Mutating an antibody Fv against the LubX U-box domain

The target was the U-box domain of the E3 ubiquitin-protein ligase LubX from Legionella pneumophila.

Target sequence (its residues appear without a chain label): TTPTMLTCPIDSGFLKDPVITPEGFVYNKSSILKWLETKKEDPQSRKPLTAKDLQPFPELLIIVNRFVETQTNY

Starting Fv (VH and VL, each numbered sequentially): VH: QITLKESGPTLVKPTQTLTLTCTFSGFSLTEPFMAESWIRQPPGKALEWLALIYVNGEVRNNPSLKSRLTVTKDTSKNQVVLTMTNMDPVDTATYYCARNHDFSYFDYWGQGTLVTVSS VL: DIQMTQSPSSLSTSVGDRVTITCRASQGIKNYLAWYQQKPGKAPKLLIYEASNLQSGVASRFSGSGSGTDFTFTISSLQPEDVATYFCQQDYSLPWTFGQGTKLEIK

Here is the predicted structure of the unmutated complex.
């Protein structure tokens, strides 16, 4: 089964472009940016959030890519 | 048309484990920005939110009940399941499932199922 | 936890009257406040979301206002079918919490 830490809680997809918020929540960049078009807050913590606050999380992407490769290559 | 329906036992004994299933129709459990919740209402009392499950299956539980609650979803069956351990007479309530719009307010509710906990 | 205090706990009034129910949060919740109607033996029905937005399919006599900690729900002209219990819910911070409800009856 797919570990939830490798998926985005707001779009169900693998974290293919993970970003992390100041509060430590991780989302796909495209989905959190879409959310921020109308909401100026983290969807989980409700704390103020703008696109500038998002930091890339490339270390997680490495793990996600590895996991996906093992599932699709078998 | 979106509908939700709770199913499971209506009578349980103290210390037993309650399992309730919510079956969704007209709505996919994989839809982005939506979540599903369990809520209960003791007779004559306020509603109490129990748990929320995100699109990816991640769960947030009400801290007052966290050790007793397990929530899972099966997207292929379009079902969300609540398991609540160590039932006590104070847990007697109508249990509802509901959909969270934008992870927030509850825009669709099931009809509810009364669960009575007594010996 | 954010406590929601609702007032009054019950009220009885006449068809055609204006009804006002208030809800106070123990801390600021911006506009993350919803109002629900619940008839006996039925599930709650969403009426108002984000403090003032009318849910699709809900009659225009229902309205909501407020932000921060103080919120008001209004029925502009009470109809017989509005007999129910009404309650507020904050959706700002987990755990989501509800007011205790206001039972509305017709004289």
């Amino acid at each position: 089964t797919t570990p939830t830490m490798l998926t985005c809680p707001i779009d169900s997809g693998f974290l293919k472009d993970p970003v992390i918020t100041p509060e430590g929540f991780v989302y796909n960049k495209s989905s959190i940016l879409k959310w921020l078009e109308t909401k100026k807050e983290d969807p989980q913590s409700r704390k103020p959030l703008t696109a500038k606050d998002l930091q890339p999380f490339p270390e997680l992407l490495i793990i996600v890519n590895r996991f996906v490769e093992t599932q699709t290559n078998y | 048309q979106i509908t939700l329906k709770e199913s499971g036992p209506t009578l349980v004994k103290p210390t037993q484990t309650l399992t309730l299933t919510c079956t969704f129709s007209g709505f996919s459990l994989t839809e982005p920005f939506m979540a599903e919740s369990w809520i209960r209402q003791p007779p004559g009392k306020a509603l109490e939110w129990l748990a929320l499950i995100y699109v990816n299956g991640e769960v947030r539980n009400n801290p007052s009940l966290k050790s007793r609650l397990t929530v899972t979803k099966d997207t292929s069956k379009n079902q969300v399941v609540l398991t609540m351990t160590n039932m006590d007479p104070v847990d007697t309530a109508t249990y509802y499932c509901a959909r969270n719009h934008d992870f927030s307010y509850f825009d669709y509710w099931g009809q509810g199922t009364l669960v009575t906990v007594s010996s | 936890d954010i406590q929601m205090t609702q007032s009054p706990s019950s009220l009885s009034t006449s068809v055609g009257d204006r009804v006002t129910i208030t809800c106070r949060a123990s801390q600021g919740i911006k506009n993350y406040l919803a109002w629900y109607q619940q008839k006996p033996g039925k599930a709650p029905k969403l009426l108002i979301y984000e403090a003032s937005n009318l849910q699709s399919g809900v009659a225009s006599r229902f309205s909501g206002s407020g932000s921060g900690t103080d919120f008001t729900f209004t029925i502009s002209s009470l109809q017989p079918e509005d007999v129910a219990t009404y309650f507020c819910q904050q959706d700002y911070s987990l755990p989501w919490t509800f007011g205790q409800g206001t039972k509305l009856e017709i004289k």

All structures and effects on binding described here were predicted by computer, and none was measured in a laboratory.

1. The first variant combined VH S104Q and VL Y92Q. VH Ser104 had hydrogen-bonded to the target's Arg46, which VL Tyr92 only grazed. Predicted binding stayed about level, so the starting Fv remained the working design. VH Gln104 bonded to Lys39 and lay against Arg46, while backbone bonding to Arg46 shifted from VL to VH, apparently an even trade.

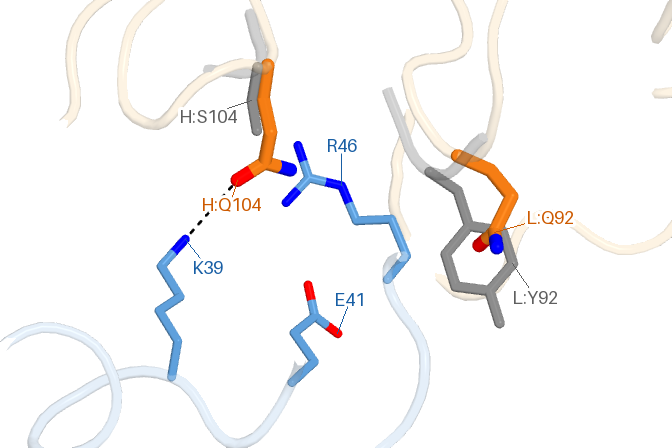
VH S104Q and VL Y92Q near Lys39, Glu41 and Arg46, with old side chains gray, new ones orange and target residues blue. Here and below, any dashes link polar atoms that lie close in one sampled model; the text follows the consensus of the predictions, so the two can differ.

2. VH P32A, VH D102N and VL Y32H came next. The proline had touched Asp11, the aspartate had salt-bridged Lys39, and the tyrosine had contacted Glu41 and Arg46. Relative to the working design, the modelled interaction was weaker. VH Asn102 lay on Trp35 without the salt bridge, and VL His32 held Glu41 but lost Arg46. Either loss could have been responsible.

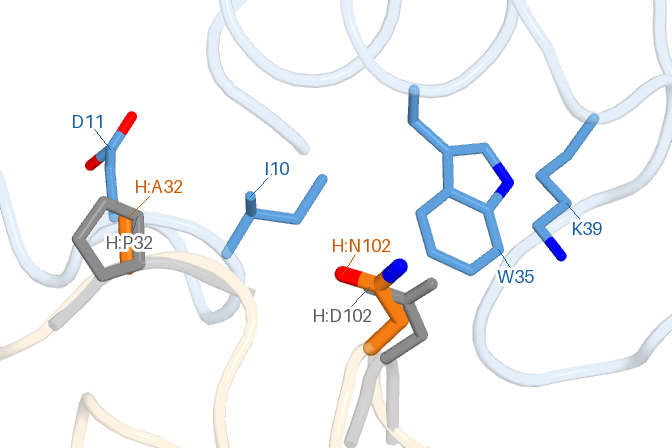
VH D102N and P32A with Ile10, Asp11, Trp35 and Lys39.

3. VH F33T and N56L replaced a phenylalanine nestled against Ile10, Lys34 and Trp35 and an asparagine hydrogen-bonded to Thr7. The pair was predicted to disfavor binding. The Fv docked differently, with VH Thr33 on Ile63 and VH Leu56 brushing Pro3 and Thr4, suggesting that one or both original residues anchored the earlier orientation.

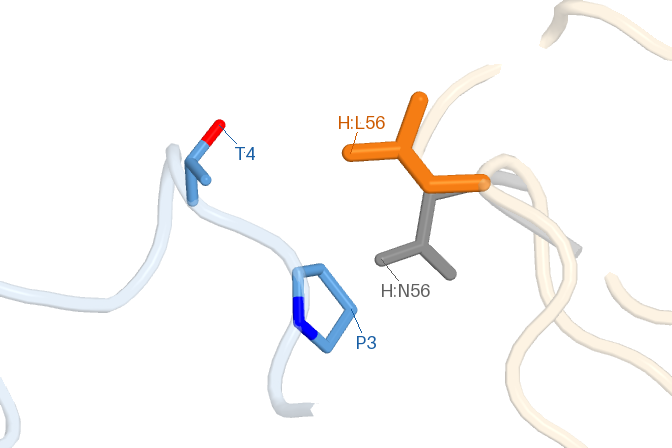
VH N56L near Pro3 and Thr4, with the old binder overlaid on the new pose.

4. VH P32S and V55A were joined by VL Y92H. VH Pro32 had touched Asp11, VH Val55 had covered Ile10 through Ser12, and VL Tyr92 had skimmed Arg46. Afterwards the Fv was expected to bind about as strongly as before, and the mutations were not kept. VH Ser32 still met Asp11, and VH Ala55 retained Ser12 and a backbone bond to Pro9, so smaller residues seemed tolerable. Elsewhere, hydrogen bonds to Arg46 disappeared.

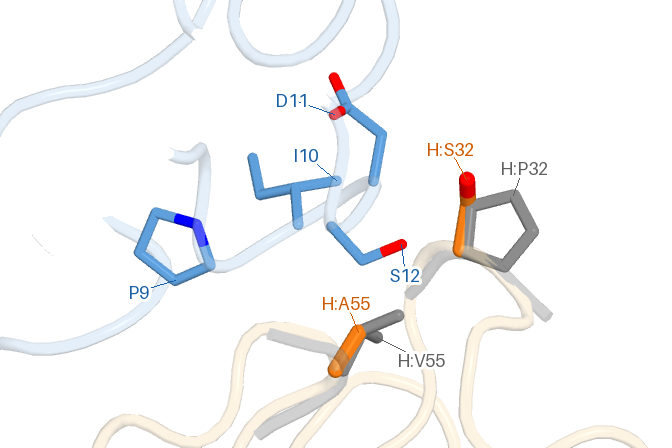
VH V55A and P32S beside Pro9 through Ser12.

5. VH F33L and E58W altered the ring resting on Ile10, Lys34 and Trp35 and a glutamate that hardly reached Thr4 and Pro9. This variant was predicted to bind far worse than the working design. No reliable complex emerged, so lost aromatic packing could not be distinguished from crowding by the tryptophan.

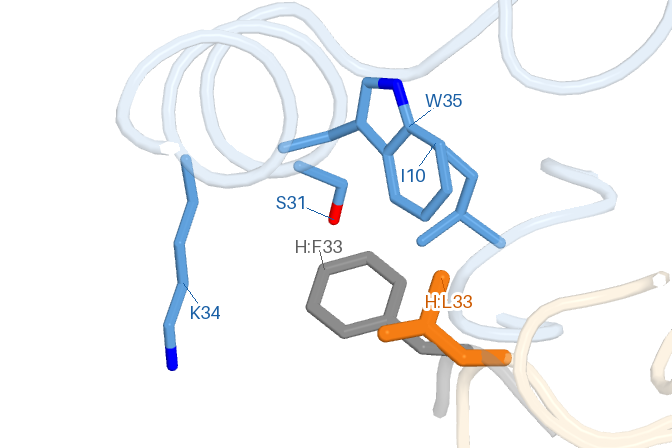
VH F33L with Ile10, Ser31, Lys34 and Trp35.

6. VH E58T and S104Y changed that same peripheral glutamate and the serine bonded to Arg46. On this prediction, binding would be far stronger, and the variant became the working design. VH Tyr104 lay against Trp35, Pro43 and Arg46 and hydrogen-bonded to Glu41 and the Pro43 backbone. VL Asp91 gained a salt bridge to Arg46, although VL Glu50 lost Lys39 and VH Arg60 lost its bond to Gln44. Since VH Thr58 only grazed Thr4, the likelier cause was the tyrosine, whose ring and hydroxyl reached surfaces that serine could not.

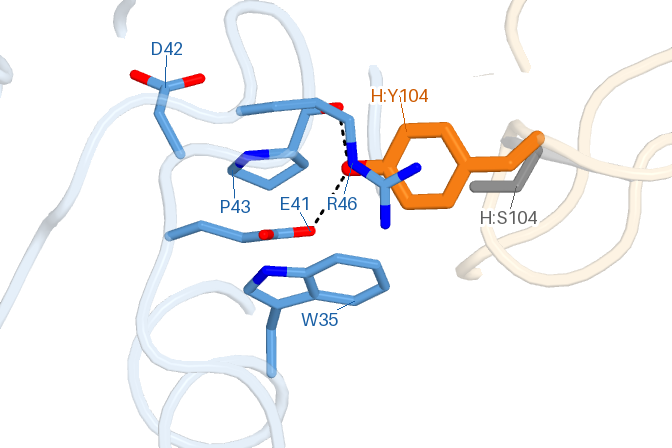
VH S104Y among Trp35, Glu41, Pro43 and Arg46.

7. VH V55I and T58N replaced the valine lying along Pro9 through Ser12 and the threonine near Thr4. Computed binding dropped. VH Asn58 stayed peripheral and VH Ile55 made similar contacts to valine, but VH Phe33 lost its backbone bond to Ile10 and VH Pro32 left Asp11. The added bulk may have displaced these neighbors, outweighing new salt bridges from VL Glu50.

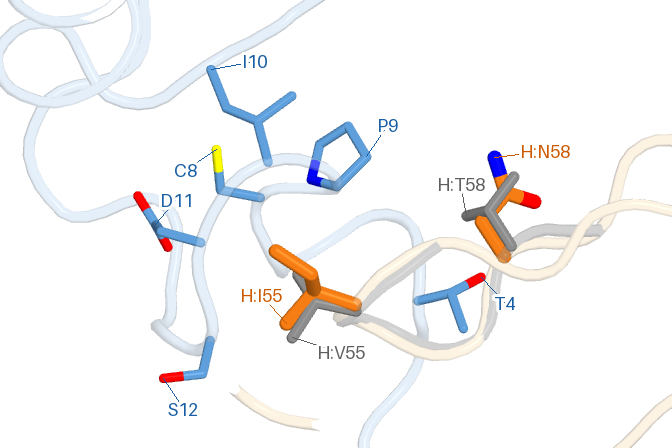
VH V55I and T58N with Thr4 and Cys8 through Ser12.

8. VH P32H, VH Y104T and VL Y92E changed, respectively, the contact with Asp11, the ring against Trp35, Pro43 and Arg46, and a marginal neighbor of Arg46. Together they made the predicted interaction weaker. VH His32 kept Asp11 and VL Glu92 remained marginal, but VH Thr104 reached only Arg46, pointing to the missing ring as the probable cost.

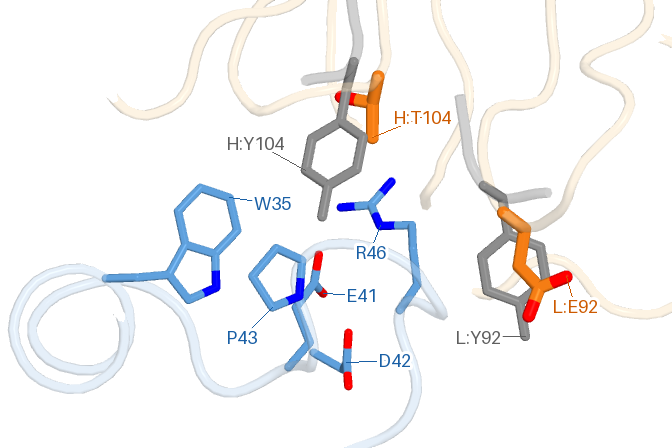
VH Y104T and VL Y92E with Trp35, Glu41, Pro43 and Arg46.

9. VH P32A and R60N replaced the proline on Asp11 and an arginine that now scarcely reached Gln44. Their influence on modelled binding was roughly neutral, and neither was retained. VH Ala32 still touched Asp11, while VH Asn60 had no consistent partner. Neither original side chain appeared essential in this background.

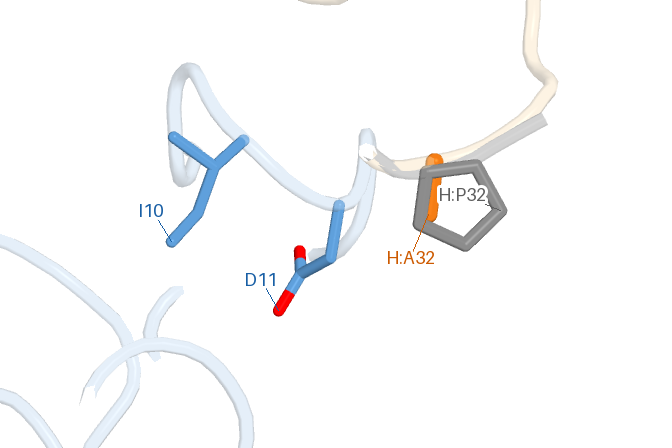
VH P32A beside Ile10 and Asp11.

10. VH P32S and V55A returned as a pair, at the positions touching Asp11 and the stretch from Pro9 to Ser12. The Fv was predicted to bind more strongly, and both were carried forward. VH Ser32 touched Ile10 and Asp11, VH Ala55 bonded backbone to backbone with Pro9, and VL Glu50 regained Lys39. Smaller residues may have let the backbones fit better. Variant 4 had lacked VH Thr58 and Tyr104 and included VL His92, any of which might explain its level result.

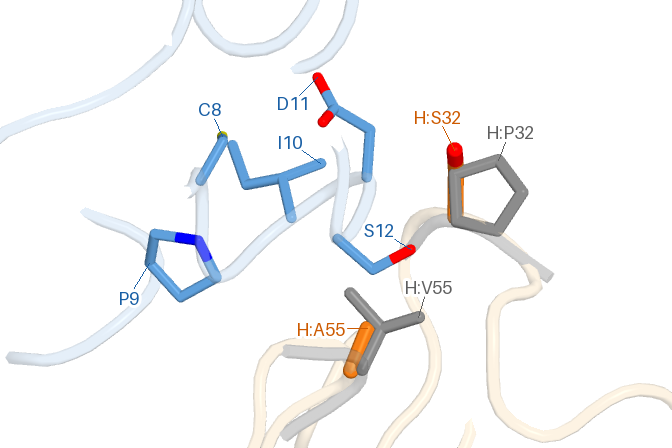
VH V55A and P32S along Cys8 through Ser12.

11. VH Y54A and VL Y32N removed two rings, the first lying on Pro9 and Gln44, the second lying on Arg46 and hydrogen-bonded to Glu41. Against the working design, the variant was expected to bind far worse. It could not be placed confidently on the target. Lost aromatic support was a plausible cause, though each tyrosine's share was unknown.

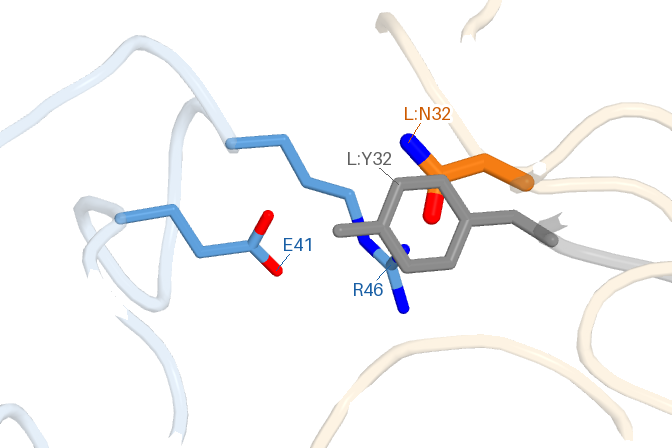
VL Y32N with Glu41 and Arg46.

12. VH E36D and VL Y92H involved a glutamate without a stable target contact and a tyrosine at the edge of Arg46. On this prediction, binding would probably be weaker. Neither new residue engaged the target further, while VH Ser32 lost Asp11 and VL Glu50 lost Lys39. Any cost seemed indirect.

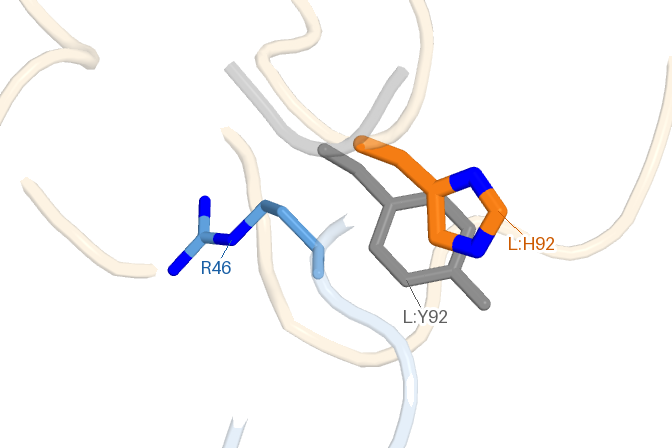
VL Y92H beside Arg46.

13. VH M34V accompanied VL Y92H and L94K. Of the old residues, only VL Tyr92 had consistently approached the target, brushing Arg46. Predicted binding rose, and all three entered the working design. VL Lys94 hydrogen-bonded to the Gln44 backbone, and VH Arg60 recovered its bond to Gln44. VH Val34 made no lasting contact and VL His92 stayed marginal, so the lysine's long reach was the most visible explanation, although it was not tested alone.

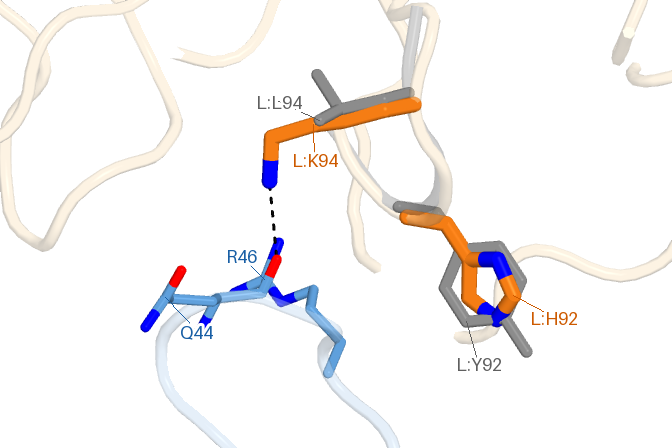
VL Y92H and L94K with Gln44 and Arg46.

14. VH Y54W and A55L enlarged the tyrosine on Pro9 and Gln44 and the alanine that touched Ser12 and bonded to the Pro9 backbone. They made the computed interaction far weaker. VH Trp54 added Pro43, but VH Leu55 lost the backbone bond, and VH Phe33 lost its own to Ile10. The combined bulk likely held the target loop away.

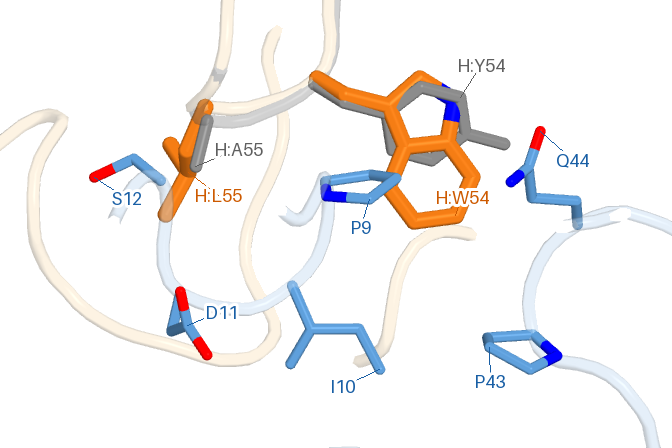
VH Y54W and A55L with Pro9 through Ser12, Pro43 and Gln44.

15. VH N56Y was paired with VL Y32H. The asparagine had hydrogen-bonded to the Thr4 and Thr7 backbones and the Thr7 side chain, and the tyrosine to Glu41. In the model, the pair strongly disfavored binding. VH Tyr56 leaned on Thr2, Thr7 and Ser12 without hydrogen bonds, and VL His32 bonded to Arg46 instead of Glu41. A bulky ring presumably could not reproduce the compact amide's network, though the VL mutation may also have contributed.

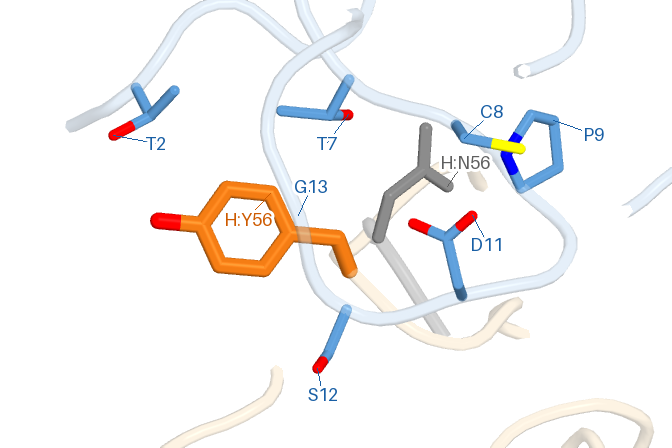
VH N56Y near Thr2, Thr7, Pro9 and Ser12.

16. VH T30S and Y54W changed a threonine on the fringe of Asp11 and Ser12 and the tyrosine on Pro9 and Gln44. Following these mutations, the Fv was predicted to bind more weakly. VH Ser30 remained peripheral, and VH Trp54 again added Pro43. The contacts did not explain the decline, although tryptophan was common to this variant and variant 14.

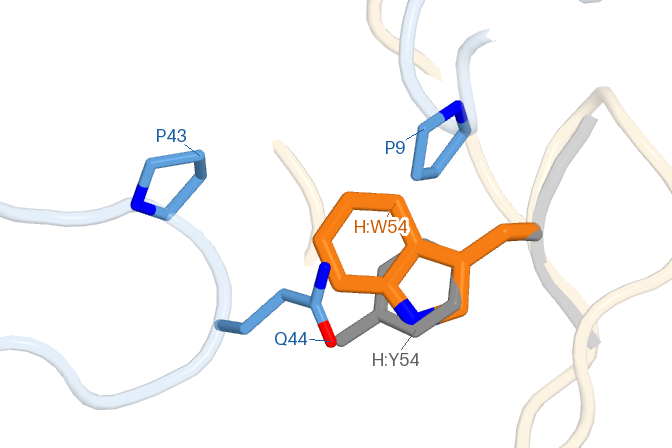
VH Y54W with Pro9, Pro43 and Gln44.

17. VH S32G, VH A55L and VL K94L replaced the serine on Asp11, the alanine at Pro9 and Ser12, and the lysine bonded to Gln44. The variant was expected to bind worse than the working design. VH Gly32 left Asp11, and VL Leu94 and VH Arg60 made no bonds to Gln44. VH Leu55 kept the Pro9 bond, but VH Phe33 lost its bond to Ile10, as in every variant with leucine or isoleucine at VH 55. Several losses probably added up.

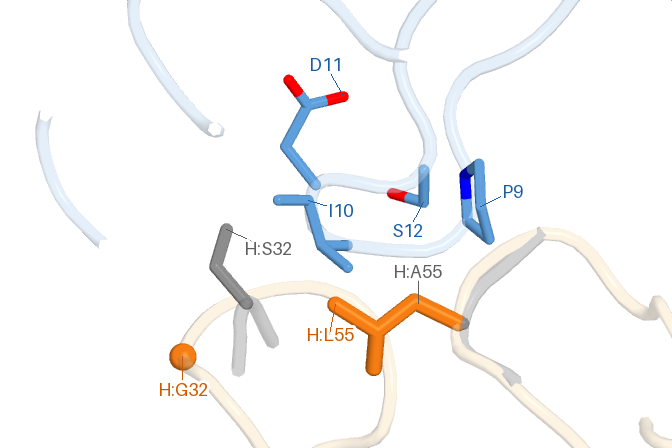
VH A55L and S32G along Pro9 through Ser12.

18. VH E31T and E36D changed one glutamate that skimmed Ile10 and another with no regular target partner. On this prediction, binding would be little different, and the working design stood. The replacements were equally uninvolved, which probably explained the tolerance.

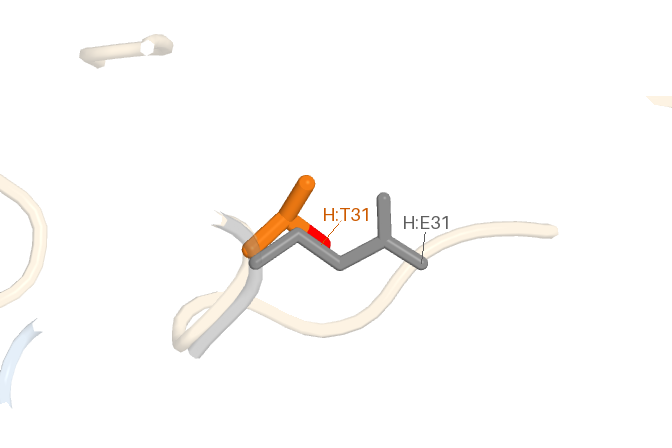
VH E31T, with no target residue near enough to draw.

19. VH D102F and Y104W were combined with VL D91P. The VH and VL aspartates had salt-bridged Lys39 and Arg46, respectively, and the tyrosine had rested on Trp35, Pro43 and Arg46. Predicted binding dropped sharply. There was no trustworthy pose to inspect, but lost charge pairing, oversized rings and a proline-distorted loop were all possible causes.

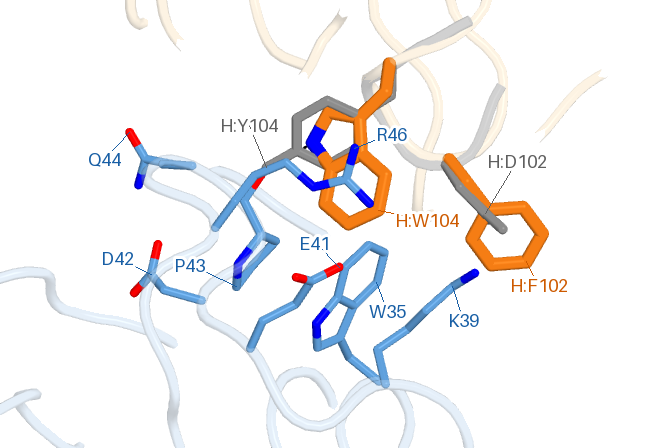
VH Y104W and D102F with Trp35, Lys39, Pro43 and Arg46.

The best design was variant 13, carrying VH P32S, M34V, V55A, E58T and S104Y with VL Y92H and L94K. It had a confidently modelled interface and was predicted to bind far better than the starting Fv.

Final sequence: VH: QITLKESGPTLVKPTQTLTLTCTFSGFSLTESFVAESWIRQPPGKALEWLALIYANGTVRNNPSLKSRLTVTKDTSKNQVVLTMTNMDPVDTATYYCARNHDFYYFDYWGQGTLVTVSS VL: DIQMTQSPSSLSTSVGDRVTITCRASQGIKNYLAWYQQKPGKAPKLLIYEASNLQSGVASRFSGSGSGTDFTFTISSLQPEDVATYFCQQDHSKPWTFGQGTKLEIK

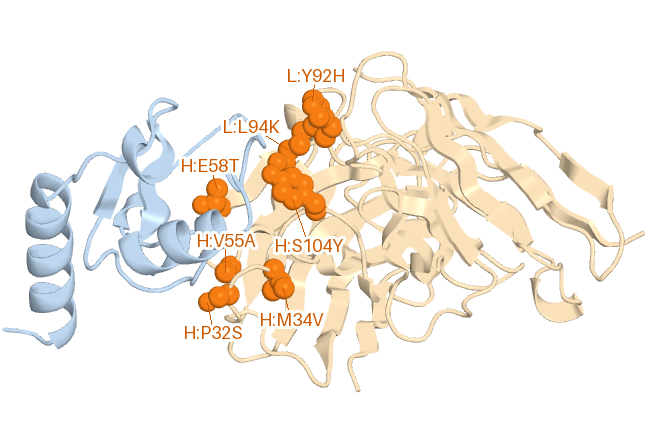
The final complex, with the target pale blue, the binder pale orange and side chains differing from the start as orange spheres.

Overall, the predictions favored aromatic residues around the target's Pro9, Ile10, Trp35 and Pro43: phenylalanine at VH 33 and 103 and tyrosine at VH 54 and 104. VH Tyr104, which offered both packing and hydrogen bonding, accompanied the largest gain. Along Thr7 through Ser12, they favored compact residues, namely VH Ser32, Ala55 and the hydrogen-bonding Asn56, with backbone bonds to Pro9 and Ile10 intact.

Around Lys39 and Arg46, the preferred partners were acids at VH 102, VL 50 and VL 91. VL Tyr32 spanned Glu41 and Arg46, and the long donors VL Lys94 and VH Arg60 reached Gln44. The predictions disfavored variants with leucine or isoleucine at VH 55, tryptophan at VH 54, or replacements for VH Phe33, Tyr54, Asn56, Asp102, Tyr104 or VL Tyr32. Because mutations always came in groups, each single-position preference remained an inference.